The target is an RNase A-like domain-containing protein from Serratia.

Target sequence: MHGAKAKEELAARLKSTEHLVRKPNAVSSFSNINLAEASISNALKVNKEWIKLWAAGQPRHNLVIAYDTGKVIGYTLFRGSDKLVNATKVKVVLKYETYNGKSYYILTAFPEV

Starting antibody Fv, numbered sequentially along each chain: VH: QVQLVQSGGGVVQPGRSLKLSCLASGYTFTKYSMNWVKQRPGRGLEWIGRIDPKDGETHYNQDFKDRFTISRDKSKNTLYLQMNSLRPEDTAVYYCARIQGPVLSDWGQGTLVTVSS VL: DIQMTQSPSTLSASVGDRVTITCKASENIYSYLSWYQQKPGKAPKLLIYGVKSLYTGVPSRFSGSGSGTDFTLTISSLQPDDFATYYCGQGSSTPPTFGQGTKVEVK

Co-folded model of the target and the binder:
């Protein structure tokens, strides 16, 4: 149901980056906001002790974590391809920085094959 | 101060069994998964498996699950590795280690097991 | 299983040298990369976790870099205490796996 519309949107995003020196090889999108929120929440939960250890160092570098949900949560379109690939993993990038009483925040998240 | 003190090694003949011990102190034993790691002489590190000390749930490297069993005694803060049907290639130093997230942050001193005829 | 390949296997160096050890994973391991130091007859010790974070008590001459599948451990000025074998390890998937090791020895 989402395939043709999602593919058109992702293809447009790939085209919009064609001019970049370090253009991305792929773009991705979550199937919906509920799946995005659930998968990100689960990634944070399963990586809780890891995040705690990383944050204790007051790091100047981001932490990149992942979680394989075992189910389709989104789609990826690779440059040069006309087919969506199902993504079951969520990648979450955390940035250390004190904000509103918290020591880190989610910089970005996206589904990944 | 986290301490992991190992015992139970020695020289044994092929086909015999051995049980290694790892006594933990300096932290809440039930809060962290515990691991066993094998290192053969002049070789790298091989993960054997882990146990959650709270409920005893185990996960094994497929290469070891048929002959090696990980267990613990919560009342003694002790981790065990039962090794059965020992072979010469099991000759190695065996380490217990505490995991924090995905990293082996604290290691025991190692126990040498020698399997020879 | 994720294969971890270190380079070089052995490295001869002098005190004061800048030492670089590389580690390549067979697939993306995100930030789940650690470095361990092991001296003869001793257990491994955690040096670096999360690619770049120094574990407690590790001197600042040690640093980590990289992302995805390619990672580097650097010792900015080698000290006598640094002659040892170094291992990278991944914790992204089970079983956790290690590189084959890099021995840093006196030139």
């Amino acid at each position: 149901m989402h395939g043709a519309k999602a593919k058109e949107e992702l293809a447009a995003r790939l085209k919009s980056t064609e001019h970049l020196v370090r253009k991305p090889n792929a773009v991705s999108s979550f199937s919906n906001i509920n799946l995005a929120e659930a998968s990100i929440s689960n990634a944070l939960k399963v990586n809780k002790e890891w995040i705690k250890l990383w944050a204790a160092g007051q790091p100047r570098h981001n932490l990149v974590i992942a979680y394989d949900t075992g189910k389709v949560i989104g789609y990826t379109l690779f440059r040069g391809s006309d087919k969506l690939v199902n993504a079951t993993k969520v990648k979450v990038v955390l940035k250390y920085e004190t904000y509103n009483g918290k020591s880190y925040y989610i910089l970005t998240a996206f589904p990944e094959v | 101060q986290v301490q992991l003190v190992q015992s139970g090694g020695g020289v044994v003949q092929p086909g015999r069994s051995l049980k290694l011990s790892c006594l933990a102190s300096g932290y809440t034993f039930t809060k962290y998964s515990m691991n066993w790691v094998k290192q053969r002489p002049g070789r790298g590190l091989e993960w054997i498996g882990r146990i959650d000390p709270k409920d005893g749930e185990t996960h094994y490297n497929q290469d070891f699950k048929d002959r090696f069993t990980i267990s613990r005694d919560k009342s003694k803060n002790t981790l065990y590795l039962q090794m059965n049907s020992l072979r010469p290639e099991d000759t190695a130093v065996y380490y217990c280690a505490r995991i924090q997230g995905p990293v082996l942050s604290d290691w025991g001193q190692g126990t040498l097991v020698t399997v020879s005829s | 299983d994720i294969q971890m390949t270190q380079s070089p296997s052995t490295l001869s160096a002098s005190v004061g040298d800048r030492v670089t050890i590389t580690c390549k994973a067979s697939e993306n391991i995100y930030s789940y990369l650690s470095w361990y130091q092991q001296k003869p007859g001793k257990a491994p010790k955690l040096l670096i976790y999360g690619v770049k974070s120094l574990y407690t008590g590790v001197p600042s001459r040690f640093s980590g870099s990289g992302s995805g599948t390619d990672f580097t451990l650097t010792i900015s000025s080698l000290q006598p205490d640094d002659f040892a074998t170094y291992y990278c390890g991944q914790g992204s998937s089970t079983p956790p796996t290690f590189g084959q090791g890099t021995k840093v020895e006196v030139k």

All structures and binding effects described here are computed, not measured.

## Variant 1

Carrying light-chain Y30F, Y32F and K52R, the binder is predicted to interact far more weakly than the starting design, with no reliable pose. In the starting design, CDR-L1 Y30 hydrogen-bonds to target E112, while Y32 bonds to N47 and the A66 backbone. Phenylalanine keeps the rings but removes the hydroxyls, a plausible cause, although the change beside target H61 at position 52 may contribute.

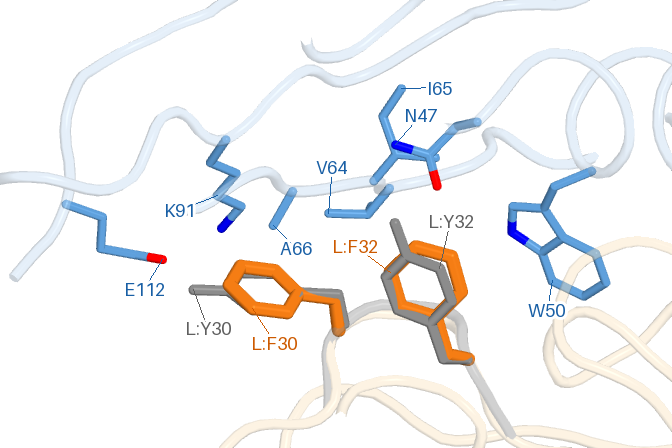
Light-chain Y30F and Y32F overlaid on the starting pose near N47, A66 and E112, with old side chains gray, new ones orange and target residues blue. Dashes in these pictures mark polar contacts in a single prediction; the text follows the consensus of the predictions, so the two can differ.

## Variant 2

With heavy-chain G101S and light-chain Y30H and S31G, the predicted grip is much looser, and no pose is convincing. Histidine may be too short to replace Y30, which lies against target V64, A66 and K91 and reaches E112. S31 makes two hydrogen bonds to the V64 backbone; glycine could keep the main-chain one but has no hydroxyl for the other.

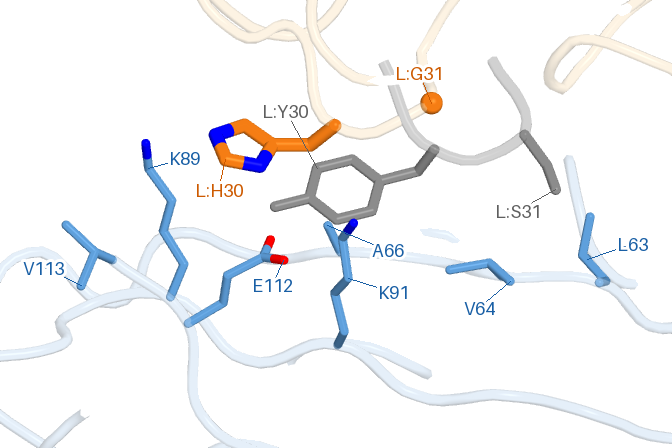
Light-chain Y30H and S31G near target V64, K91 and E112.

## Variant 3

Heavy-chain S33K and P102A with light-chain S92Y enhance predicted affinity, giving a new incumbent. In CDR-L3, Y92 reaches target A66, where serine made no lasting contact. In CDR-H3, A102 rests on W50 as proline did, and position 33 stays out of contact. The added aromatic packing is the likeliest explanation, though it is not isolated.

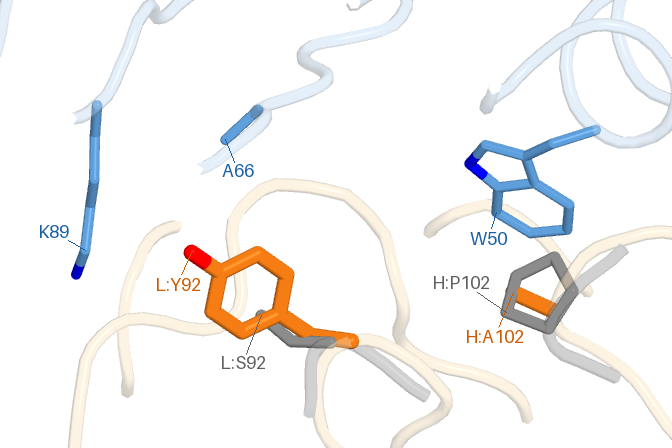
Heavy-chain P102A and light-chain S92Y with target W50, A66 and K89.

## Variant 4

If we introduce heavy-chain G101Y and light-chain Y32Q, we see much looser predicted binding and no dependable pose. Glutamine can hydrogen-bond, but lacks the ring that Y32 sets against target W50 and I65. G101 only grazes E49 and W50, and there may be no room for tyrosine.

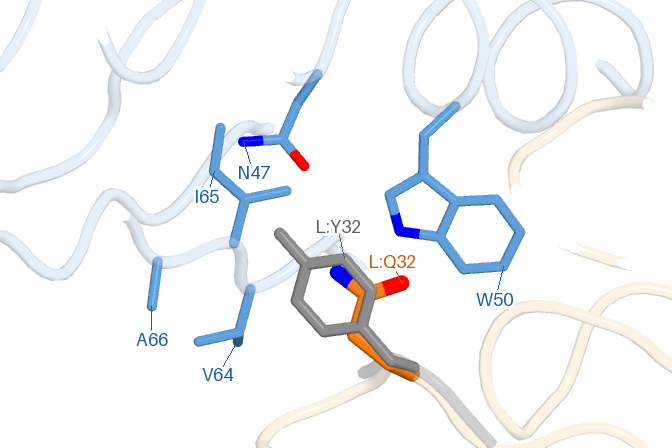
Light-chain Y32Q overlaid on the incumbent's pose near target N47, W50 and I65.

## Variant 5

The model suggests that light-chain S31W, Y32W and Y49G leave affinity far lower, with the pose unresolved. Framework Y49 lies against target W50, L53 and W54 and bonds to the L53 backbone, contacts glycine cannot reproduce. Two tryptophans probably also crowd CDR-L1, where S31 fits closely against L63 and V64.

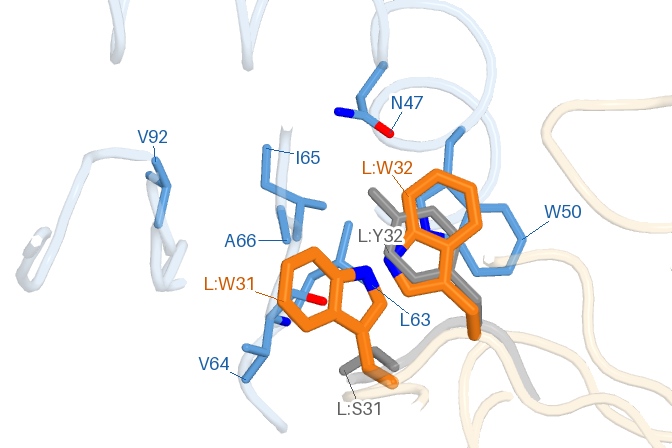
Light-chain S31W and Y32W overlaid on the incumbent's pose near target W50, L63 and V64.

## Variant 6

Carrying light-chain S31G, G50E and K52Y, the binder forms a far weaker predicted interaction and has no trustworthy pose. The S31 hydroxyl is lost again. G50 in CDR-L2 only brushes target W50 and H61, so glutamate may force bulk and charge against an aromatic surface. The effect of tyrosine beside H61 cannot be separated out.

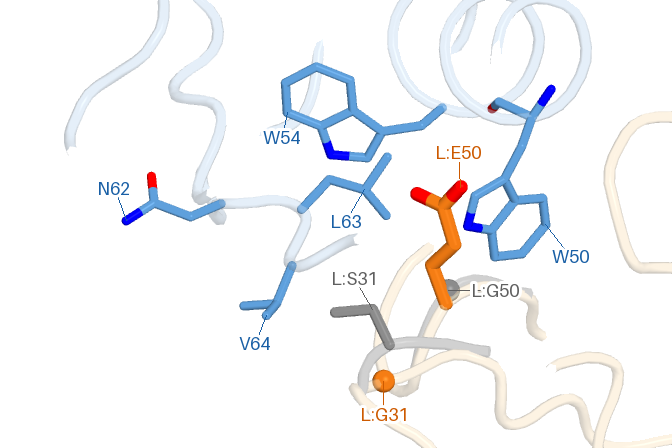
Light-chain S31G and G50E overlaid on the incumbent's pose near target W50, W54 and V64.

## Variant 7

With heavy-chain G101R and light-chain S31R, the computed grip is much looser, and the pose is uncertain. Both put a long, charged side chain in place of a small residue near the target. At position 31, arginine could disrupt the backbone pairing with V64, which requires a close approach.

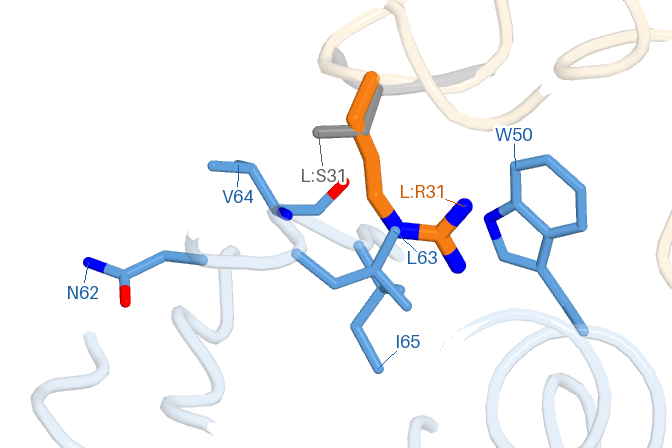
Light-chain S31R overlaid on the incumbent's pose near target L63, V64 and I65.

## Variant 8

Heavy-chain D52N and light-chain K52F enhance predicted affinity, and both pass into the incumbent. F52 contacts target H61 as lysine did, while heavy-chain position 52 makes no stable contact before or after. A neutral ring may suit the imidazole better, even though light-chain S53 loses its hydrogen bond to H61. The contacts alone do not settle why the pair helps.

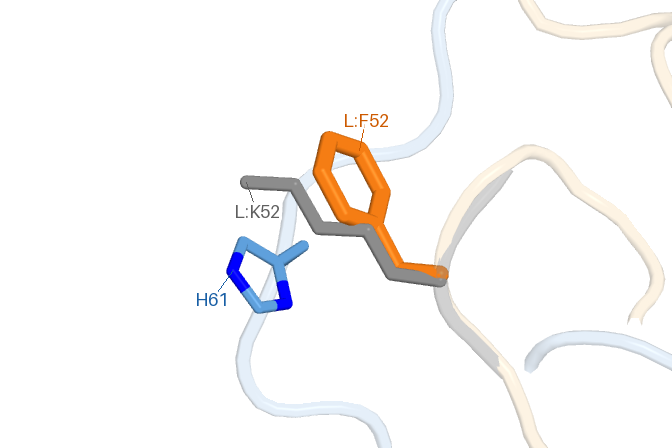
Light-chain K52F beside target H61.

## Variant 9

If we introduce light-chain Y30K, Y32W and F52R, predicted binding is far looser, without a credible pose. Lysine might pair with target E112, but it gives up the Y30 ring and brings positive charge near K91. Tryptophan is aromatic, yet cannot reproduce the Y32 hydroxyl. The new ring against H61 also goes.

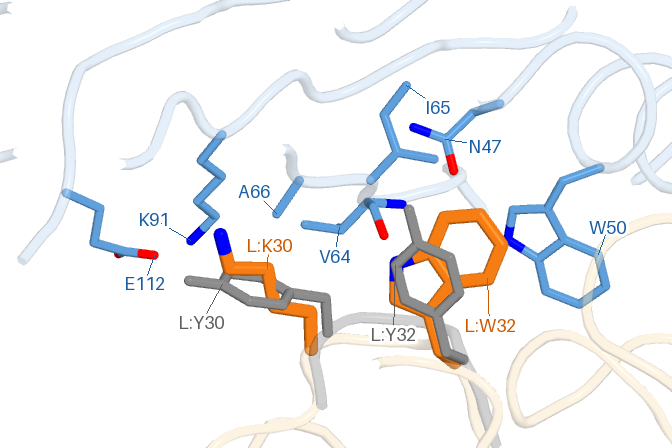
Light-chain Y30K and Y32W overlaid on the incumbent's pose near target N47, K91 and E112.

## Variant 10

The model suggests that heavy-chain I99D, Q100R and L104I leave affinity higher, so this becomes the incumbent. R100 lies against target L53 as glutamine did, and positions 99 and 104 make no persistent contact. Light-chain Y32 now packs against N47 as well as bonding to it. A subtle adjustment of CDR-H3 may be responsible, but no single mutation can be credited.

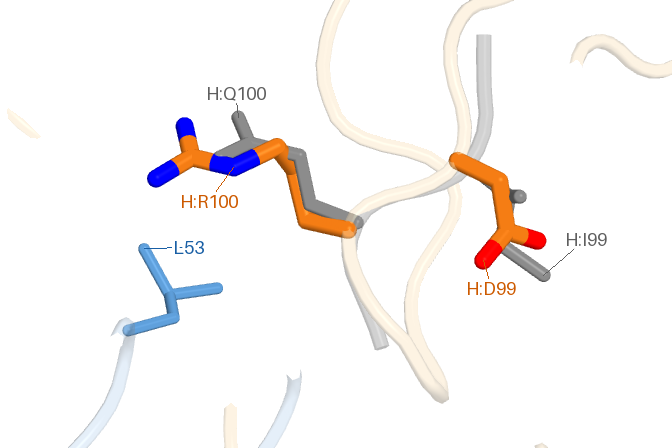
Heavy-chain I99D and Q100R with target L53.

## Variant 11

Carrying heavy-chain V103A and light-chain S31N and Y32L, the binder is expected to interact far more weakly, and no firm pose emerges. V103 and Y32 both touch target W50, so shrinking them probably uncovers part of its indole. Leucine also forfeits the Y32 hydrogen bonds, and asparagine, though polar, may be too large for the serine site.

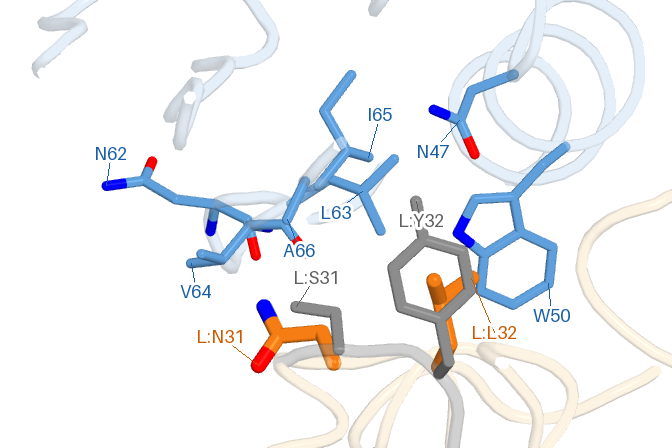
Light-chain S31N and Y32L overlaid on the incumbent's pose near target N47, W50 and V64.

## Variant 12

With light-chain N28L, Y32Q and Y49S, the modelled grip is much looser, with no reliable pose. N28 only skims target E112, so the tyrosines are the stronger suspects. Both rings contact W50, and serine's hydroxyl is probably too close to its own main chain to reach the L53 backbone.

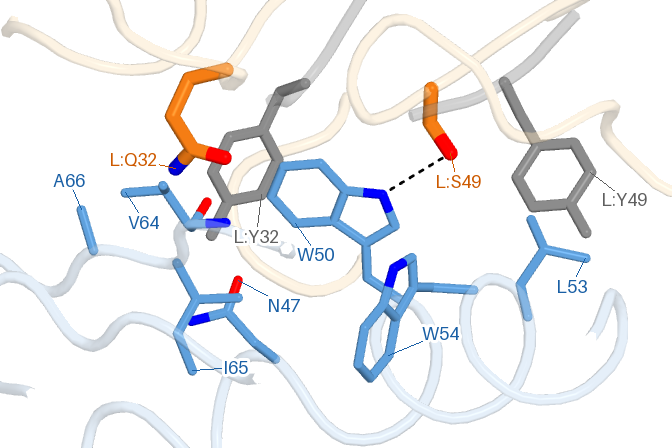
Light-chain Y32Q and Y49S near target N47, W50 and L53.

## Variant 13

Light-chain S31L and Y32M sharply reduce predicted affinity and leave the pose undetermined. Hydrophobic side chains might seem suited to target L63, V64 and I65. However, S31 and Y32 also hydrogen-bond to this strand's backbone, and nonpolar replacements would likely leave those polar groups unsatisfied.

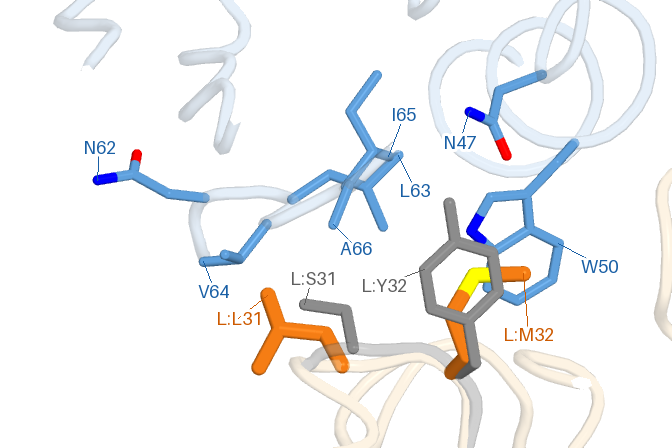
Light-chain S31L and Y32M overlaid on the incumbent's pose near target L63, V64, I65 and A66.

## Variant 14

If we introduce light-chain Y49H, G50E and S53R, we see much looser computed binding and no convincing pose. Histidine lacks the reach of Y49 toward the target L53 backbone. G50 and S53 make only glancing contact, with W50 and with W54 and P59 respectively, and large charged replacements may fit that nonpolar surface poorly.

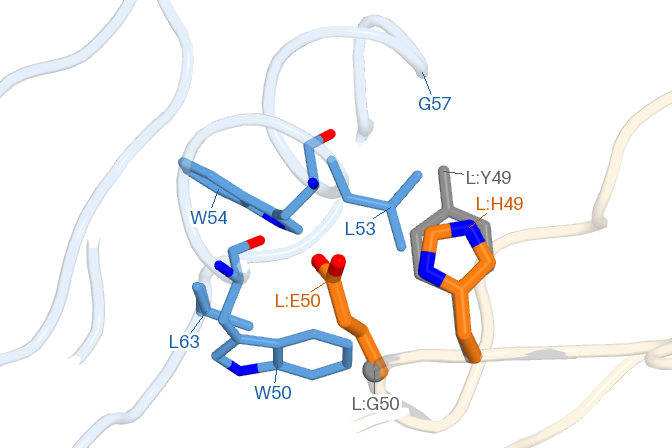
Light-chain Y49H and G50E overlaid on the incumbent's pose near target W50, L53 and W54.

## Variant 15

The model suggests that heavy-chain A102N and light-chain Y32Q leave affinity far lower, with no dependable pose. Both replace packing against target W50 with a polar amide. Proline and alanine each fit at 102, but because Y32Q accompanies two earlier losses, this says little about asparagine itself.

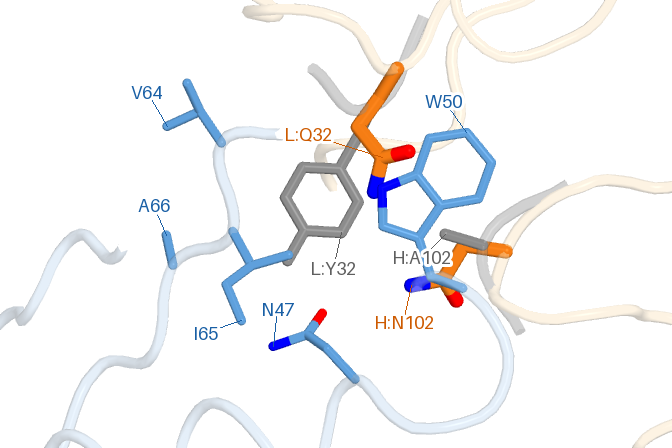
Heavy-chain A102N and light-chain Y32Q near target N47, W50 and I65.

## Variant 16

Carrying heavy-chain I104L and light-chain F52R and Y92S, the binder forms a far weaker predicted interaction than the incumbent. Here a pose survives: R52 contacts target H61, light-chain S53 regains its bond to H61, and heavy-chain K31 is no longer close to the like-charged target K52. However, S92 loses the packing against A66, while position 104 remains out of contact. The two rings may matter more than those gains, though all three changes undo parts of earlier improvements.

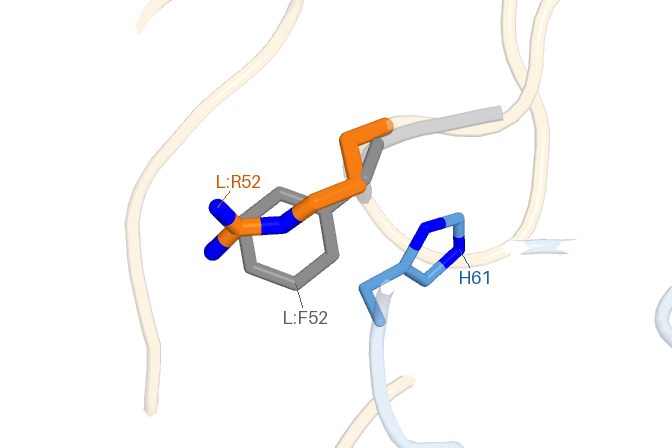
Light-chain F52R beside target H61.

## What the target wants

The best design is variant 10, predicted to bind far better than the start, with a confidently modelled interface. It carries heavy-chain S33K, D52N, I99D, Q100R, P102A and L104I, and light-chain K52F and S92Y.

Final sequence: VH: QVQLVQSGGGVVQPGRSLKLSCLASGYTFTKYKMNWVKQRPGRGLEWIGRINPKDGETHYNQDFKDRFTISRDKSKNTLYLQMNSLRPEDTAVYYCARDRGAVISDWGQGTLVTVSS VL: DIQMTQSPSTLSASVGDRVTITCKASENIYSYLSWYQQKPGKAPKLLIYGVFSLYTGVPSRFSGSGSGTDFTLTISSLQPDDFATYYCGQGYSTPPTFGQGTKVEVK

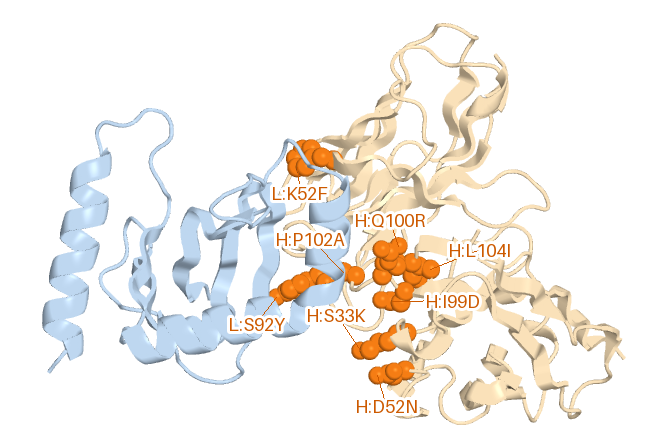
The final complex, with the target pale blue, the binder pale orange and mutated side chains as orange spheres.

The predictions favor keeping light-chain Y30, S31, Y32 and Y49. The tyrosines combine ring packing with hydrogen bonds: Y30 to target E112, Y32 to N47 and the A66 backbone, and Y49 to the L53 backbone. S31 provides a small, polar fit against the V64 backbone. Every variant altering one of these four fares far worse, although none changes just one residue.

Around that core, the predictions favor light-chain phenylalanine at 52 against H61 and tyrosine at 92 against A66. They also favor compact, nonpolar heavy-chain residues at 102 and 103 against W50, with R100 lying along L53.

They argue against trading the core hydroxyls for purely hydrophobic groups, or replacing the tyrosines even with other aromatics. More tentatively, they disfavor arginine at light-chain 52 and larger residues at light-chain G50 or heavy-chain G101, which appear only alongside other suspect mutations.